Swaps in a nanobody against an acylphosphatase

The nanobody covered a patch of strands and adjoining helix on an acylphosphatase from the Parcubacteria group, a surface that mixed hydrophobic side chains, charged ones and exposed backbone. All structures and outcomes here were computed by predicting each complex and scoring its interface, and none was measured.

Target sequence: MKNIVRIRIRITGRVQGVGFRYFVRDAARKYYIKGLVKNNSDGSLEIDAESTRTNILSFIEEIKRGPAFSKVDQCETAVQEKTKGYSAFRVE

Starting nanobody: QVQLQESGGGLVQAGDSLRLSCAASGRTSSIRAMGWFRQAPGKEREFVAGIDVEFGTTHYADFVKGRFTISRDNVKNTVYLQMNSLKPEDTAVYYCAARTNGTFGYGPELFDYWGQGTQVTVSS

Co-folded model of the target and the binder:
């Protein structure tokens, strides 16, 4: 049975101005993640991600490493009740 | 409904370790995240550590990162707080809490269920 999960992810630290959104897009392509990534006004990075649980686990591990010159201090996740049905992964 | 029962509090010396446990019972399948909060006399309840039930990601308040570790036993529906290198400033009542919504944040207002608390006292 195929289970698609939607999860919101918030990443804090030195995560803006270091190419992180494009790093996330590349990781999303690698692990078959649909959704979006954006910079928040508080300096954090936010991701809305849909895929299988296994793909999401691999994706989370990669984004915790981050691109060069980044520093990930914390990575918060929040599982959502319903999917949105994203068809692609977008940088906003 | 969800019931939460903390255990493992007590009186210890500065530098000691202590492990708190929180057993969840009832409709535990609705729980999205669990966490530990603490409240010292005359202070507001503050976040200590949290864990996502589905993916196991953890989050810590700045003051405890590195000294405390939150973990979860899925079979027993139990969350633990391992507290190392305890300081007198860690003296507080520690509360277990559970959240059933898919929001970010660890403000106490976001949590639906609370334990009765367990006292931790750290003497110098």
């Amino acid at each position: 049975m195929k289970n698609i999960v939607r999860i919101r992810i918030r990443i804090t630290g030195r995560v803006q101005g270091v190419g992180f959104r494009y790093f996330v897009r590349d990781a999303a392509r690698k692990y078959y993640i649909k959704g979006l990534v954006k910079n928040n006004s508080d300096g954090s990075l936010e991701i809305d991600a849909e895929s299988t649980r296994t793909n999401i686990l691999s994706f989370i591990e990669e984004i915790k490493r981050g691109p060069a010159f980044s520093k990930v201090d914390q990575c918060e996740t929040a599982v959502q009740e319903k999917t949105k049905g994203y068809s692609a992964f977008r940088v906003e | 409904q969800v019931q939460l029962q903390e255990s493992g509090g007590g009186l210890v010396q500065a530098g000691d370790s202590l492990r708190l446990s929180c057993a969840a019972s009832g409709r535990t399948s609705s729980i999205r995240a669990m966490g530990w909060f603490r409240q010292a006399p005359g202070k507001e309840r503050e976040f200590v550590a949290g864990i996502d039930v589905e993916f196991g990601t953890t989050h810590y308040a700045d003051f405890v990162k590195g000294r405390f570790t939150i973990s979860r036993d899925n079979v027993k529906n139990t969350v633990y707080l391992q507290m190392n290198s305890l300081k007198p400033e860690d003296t507080a009542v520690y509360y277990c809490a559970a959240r059933t919504n898919g929001t970010f944040g660890y403000g106490p207002e976001l949590f639906d269920y609370w334990g009765q608390g367990t006292q931790v006292t750290v003497s110098s």

Numbering ran sequentially along each chain, with no antibody scheme. In the binder's CDR2 loop, E54 and F55 met the target's helix, while T57, H59 and the framework residue Y60 lay along the target strand from Q74 to V79. CDR3 reached that strand and its surroundings through G102, F104, G105 and Y106. This nanobody was the first working design, to be replaced whenever a variant scored above it.

Swapping F to Y at position 55 was expected to reduce affinity. The phenylalanine had nestled among the target's V5, I7, R53, I56, L57, I60 and V79, a mostly hydrophobic patch between helix and strands. The tyrosine design could not be placed reliably. Its added hydroxyl may have been costly to bury among those side chains.

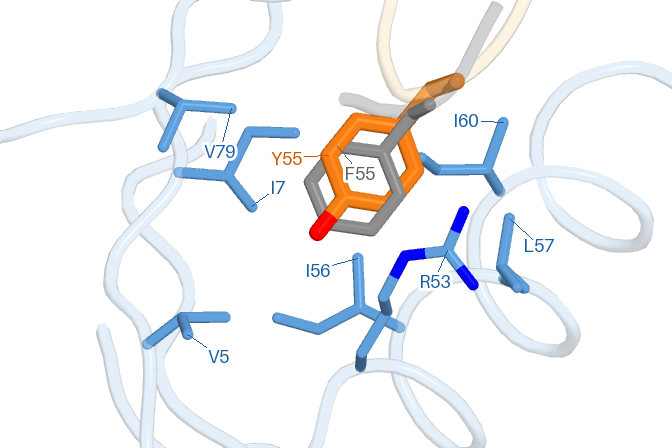
F to Y at binder position 55, with the old side chain gray, the new one orange and target residues including I7, I56, L57 and I60 blue. Here and below, any dashes link polar atoms that lie close in one sampled model; the text follows the consensus of the predictions, so the two can differ.

The design with T to D at position 57 scored far below the working design. The threonine had both hydrogen-bonded to the target's T77 and rested against it. No dependable pose emerged with aspartate, which lacks the methyl group and may have put a charge where a neutral hydroxyl fitted.

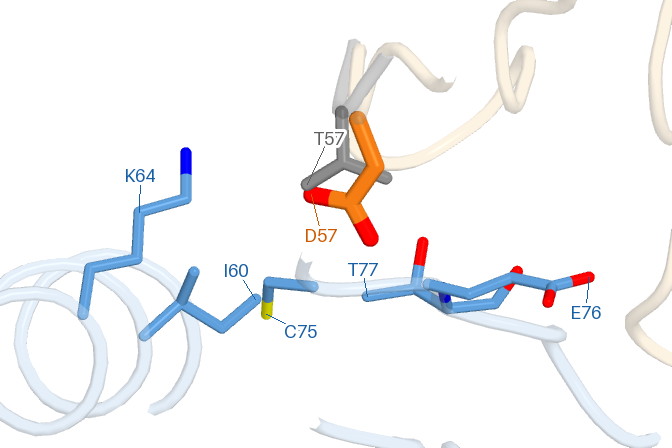
T to D at binder position 57, overlaid on the earlier pose near target C75, E76 and T77.

With G to Y at position 105, in CDR3, predicted affinity was much lower. The glycine backbone had hydrogen-bonded to the target's E76, and the variant's position on the target was uncertain. A side chain here might have prevented that close approach or disturbed the loop's shape.

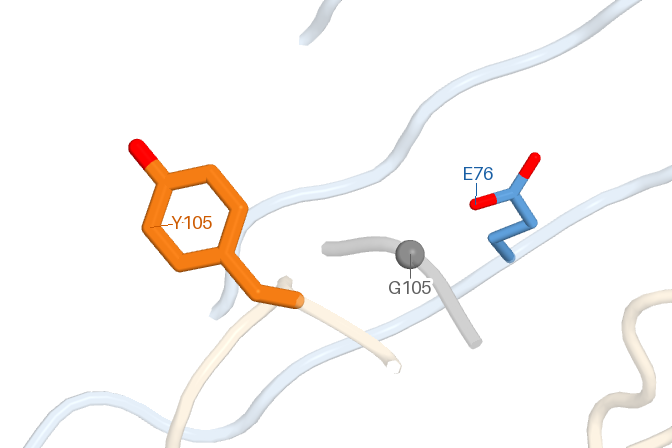
G to Y at binder position 105, beside target E76.

Changing F to R at position 104 was expected to give a far weaker binder. The ring had lain across the target's R8, I9 and R10 on one strand and E76, T77 and A78 on another. Arginine yielded no trustworthy pose. It probably could not replace the broad, flat surface of the ring.

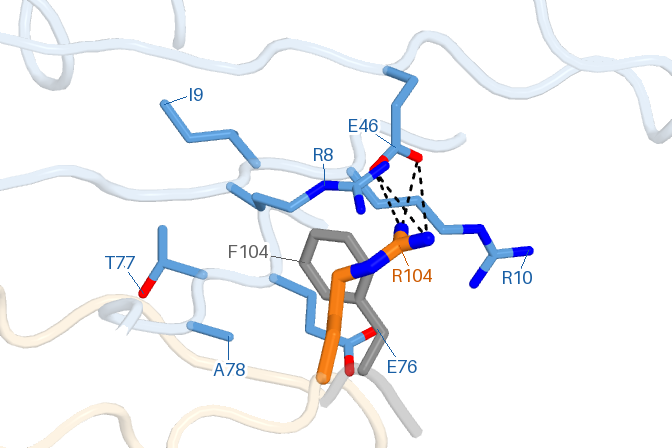
F to R at binder position 104, with target R8 to R10, E46 and E76 to A78.

A swap of G to D at position 105 scored below the working design. The backbone hydrogen bond to the target's E76 disappeared, and the aspartate only grazed target R10. Binder H59 gained a hydrogen bond and packing with E76, while binder Y106 lost touch with E76 and F55 with target V5. The new contacts apparently did not make up for losing the glycine.

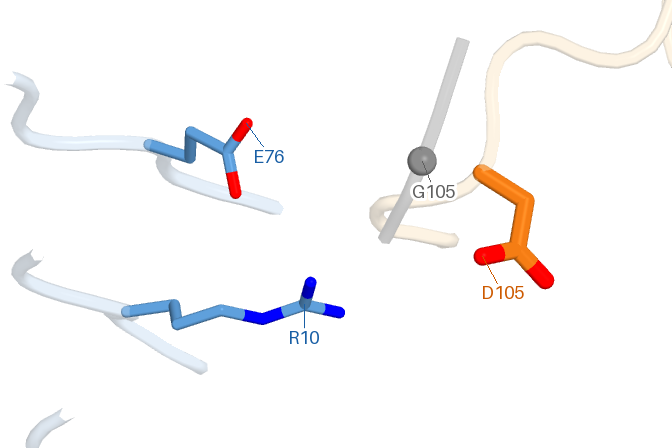
G to D at binder position 105, near target R10 and E76.

Predicted affinity was far lower with G to S at position 105. The model gave no reliable placement, so the fate of the backbone bond to the target's E76 was unknown. Serine is small, which suggested that the trouble at this position went beyond bulk.

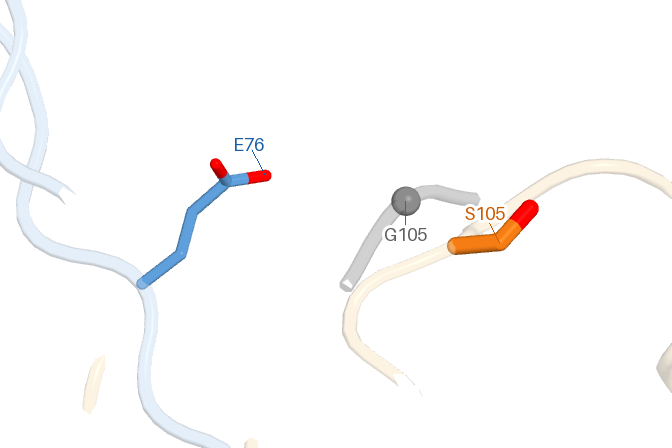
G to S at binder position 105, shown with target E76.

Replacing D with G at position 52, in CDR2, left predicted affinity about the same, and the swap was not kept. The aspartate had only brushed the target's T77 and V79, and glycine made no consistent contact. Binder T57 gained packing against target C75 as F55 lost target V5. The aspartate seemed to contribute little in this design.

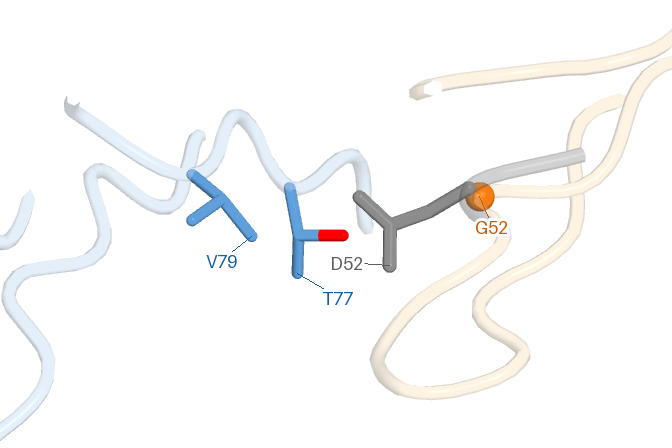
D to G at binder position 52, near target T77 and V79.

The swap of G to R at position 105 was expected to reduce affinity sharply. A positive side chain might seem a natural partner for the target's E76, but the existing bond came from the binder's backbone, and the arginine design had no convincing pose. Opposite charge was apparently no substitute for glycine's geometry.

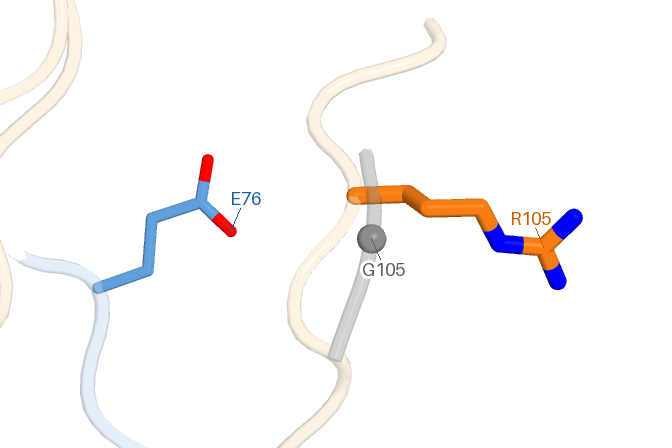
G to R at binder position 105, next to target E76.

The design carrying G to A at position 105 scored far below the working design. Its pose was too uncertain to show whether the bond to target E76 survived. Alanine adds only a methyl group, so the loop probably needed either the space or the unusual backbone angles that glycine allows.

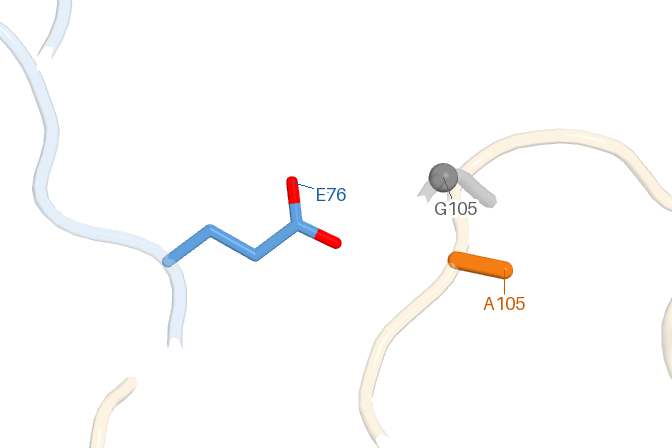
G to A at binder position 105, overlaid on the earlier pose beside target E76.

With F to N at position 104, the nanobody was expected to be a much weaker binder. The ring that had bridged the target's strands was gone, and no reliable arrangement took its place. A small neutral amide fared as poorly as the long, charged arginine, pointing to lost aromatic packing as the shared cause.

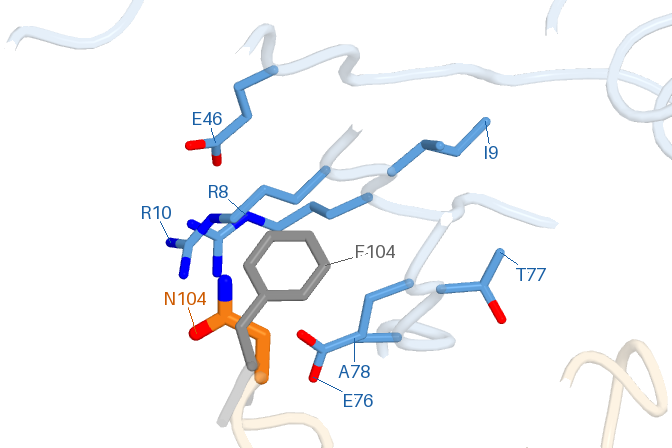
F to N at binder position 104, overlaid on the earlier pose with target R8 to R10, E46 and E76 to A78.

Shortening E to D at position 54 scored about level with the working design and was not carried forward. The backbone hydrogen bond to the target's R53 and the packing against V79 remained, but the salt bridge to R53 was lost. Binder T57 picked up target C75, and F55 lost target V5. The salt bridge itself therefore appeared dispensable.

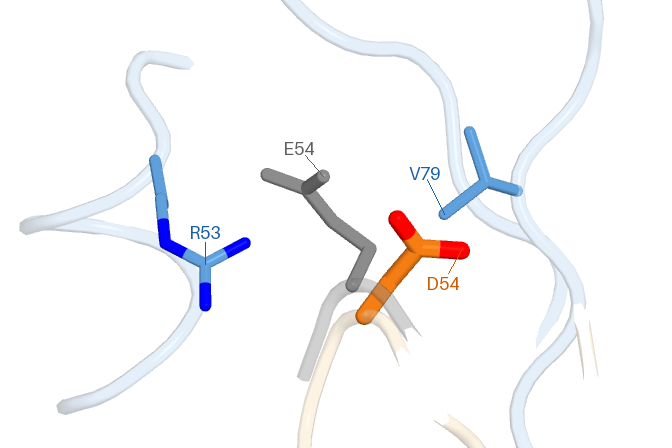
E to D at binder position 54, with target R53 and V79.

Swapping Y to A at position 106, in CDR3, was expected to enhance affinity, and this became the working design. The tyrosine had leaned on the target's E76, whereas alanine had no lasting contact. Binder H59 now packed against E76 and gave up its hydrogen bond to target Q74. Removing the ring may have eased crowding, but the contacts did not clearly explain the gain.

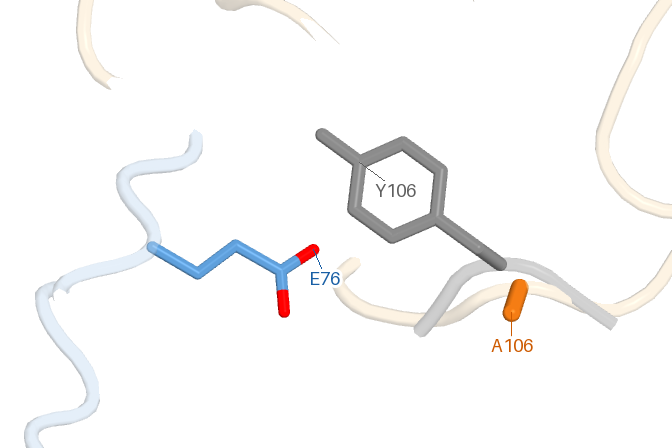
Y to A at binder position 106, beside target E76.

On the design carrying A106, F to T at position 55 made predicted affinity much lower. The phenylalanine had contacted the target's I7, R53, I56, L57, I60 and V79, and the threonine variant could not be positioned with confidence. Threonine was probably too short and polar for this patch, which had also disfavored the hydroxyl of tyrosine.

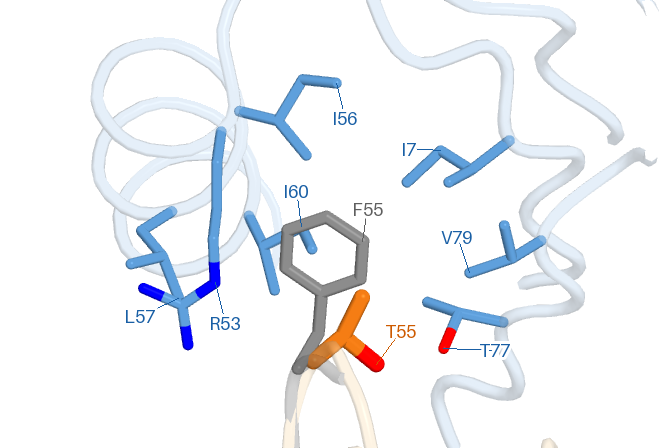
F to T at binder position 55, overlaid on the earlier pose among target I7, I56, L57, I60 and V79.

The swap of G to V at position 102, in CDR3, scored far below the working design. Valine kept the backbone hydrogen bond to the target's Q80 and added packing against V79, so the contacts did not account for the drop. One possibility was that a side chain strained the loop.

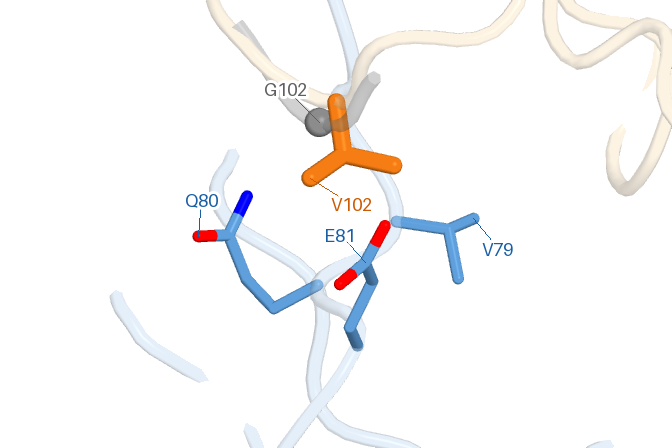
G to V at binder position 102, near target V79, Q80 and E81.

A weaker binder was expected from E to L at position 54. Leucine kept the backbone bond to the target's R53 and the contact with V79, but merely packed against R53 where glutamate had formed a salt bridge. Since aspartate had lost that bridge without penalty, the likelier cost was putting a hydrophobic group in place of an acidic one beside the arginine.

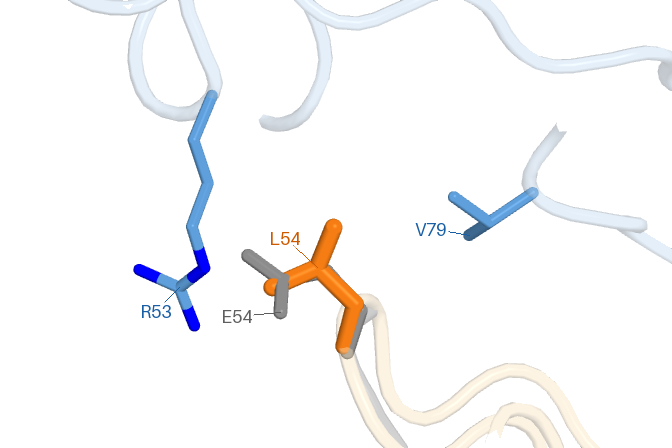
E to L at binder position 54, with target R53 and V79.

Changing R to N at position 32, in CDR1, gave higher predicted affinity, and the swap joined A106 in the working design. The arginine had made only glancing contact with the target's V79, while asparagine hydrogen-bonded to that residue's backbone. A short amide seemed better suited to the exposed strand than a long, flexible, charged side chain.

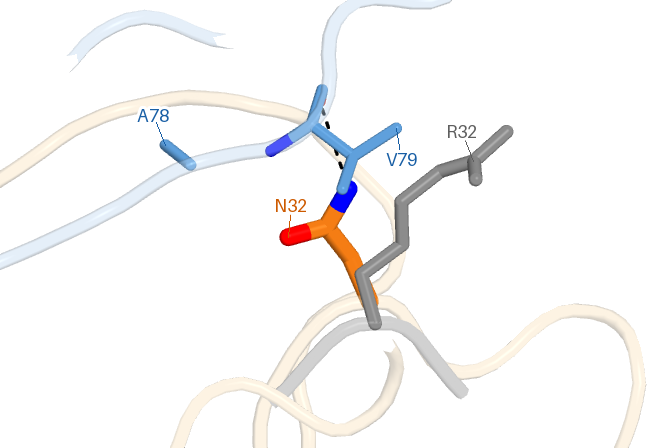
R to N at binder position 32, near target A78 and V79.

The swap of D to I at position 52 was expected to reduce affinity greatly. In the current working design, the aspartate hydrogen-bonded to the target's T77 and packed against it. Isoleucine kept only the packing, and contacts from binder F55 to target I60 and binder H59 to target E76 also vanished. Unlike the glycine tolerated earlier, a branched side chain may have displaced its neighbors while offering no hydrogen bond.

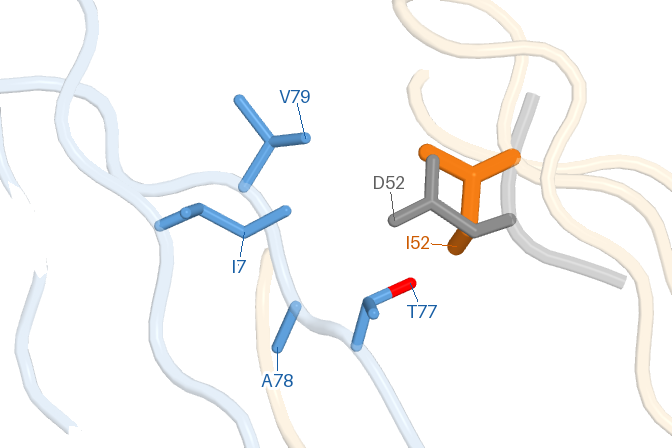
D to I at binder position 52, with target I7, T77, A78 and V79.

The design with D to Y at position 52 scored far above the working design and replaced it. Tyrosine traded the hydrogen bond to the target's T77 for one to E76 and lay along E76, T77 and A78. Binder T57 gained a hydrogen bond to the backbone of target C75, H59 packed against target Q74, and the G102 backbone bonded to target R8. Binder F55 lost target V5, and F104 lost T77. A flat ring with a polar tip probably suited this strand by covering it and hydrogen-bonding at once.

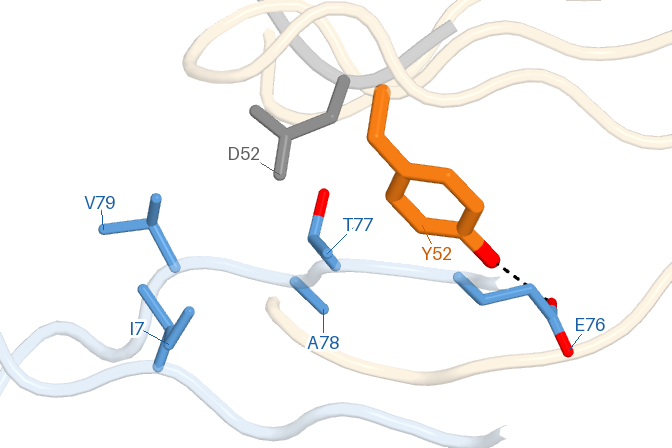
D to Y at binder position 52, with target I7 and E76 to V79.

With G to Q at position 102, predicted affinity was far lower. The glycine backbone had bonded to the target's R8 and Q80. Glutamine kept the Q80 bond, packed along V79, Q80 and E81, and bonded to the E81 backbone, but lost R8. Binder F104 regained target T77, yet N32 and T57 lost their bonds to the backbones of target V79 and T77, respectively, and Y52 left target A78. As with valine, extra local contact did not help, perhaps because a side chain here shifted how the binder sat.

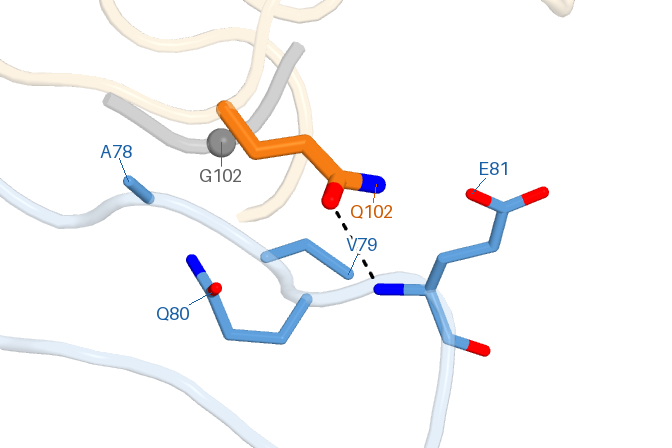
G to Q at binder position 102, with target A78 to E81.

The best design overall combined R to N at position 32, D to Y at position 52 and Y to A at position 106. It was expected to be a far stronger binder than the starting nanobody, and its interface was predicted with confidence.

Final nanobody: QVQLQESGGGLVQAGDSLRLSCAASGRTSSINAMGWFRQAPGKEREFVAGIYVEFGTTHYADFVKGRFTISRDNVKNTVYLQMNSLKPEDTAVYYCAARTNGTFGAGPELFDYWGQGTQVTVSS

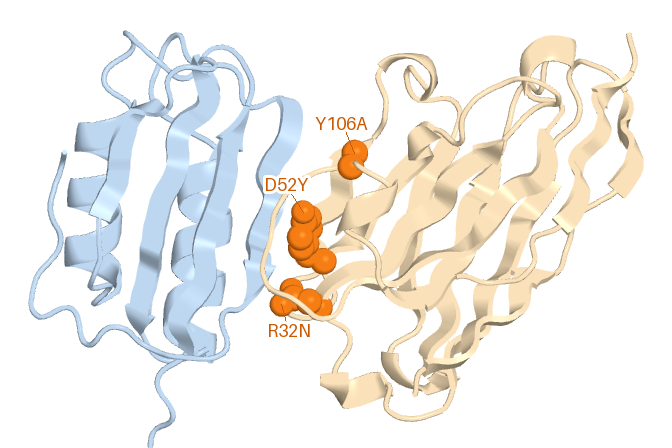
The whole final complex, with the target pale blue, the binder pale orange and the changed side chains N32, Y52 and A106 as orange spheres.

Against this target, the predictions favored phenylalanine at binder position 55, on the hydrophobic patch around target I7, I56, L57 and I60, and at position 104, across the strands bearing target R8 and E76. Along the target strand from Q74 to V79, they favored neutral hydrogen-bonding side chains: tyrosine at binder position 52, which brought the largest predicted gain, threonine at 57 and asparagine at 32. Glycine was preferred at 102 and 105, where the binder's backbone made the bonds. Either acidic residue served at 54, beside target R53, and alanine was preferred to tyrosine at 106.

The predictions argued against more polar replacements for either phenylalanine, aspartate at 57, isoleucine at 52 and leucine at 54. They also disfavored every side chain tried in place of glycine at 102 or 105, even those that added contacts with the target.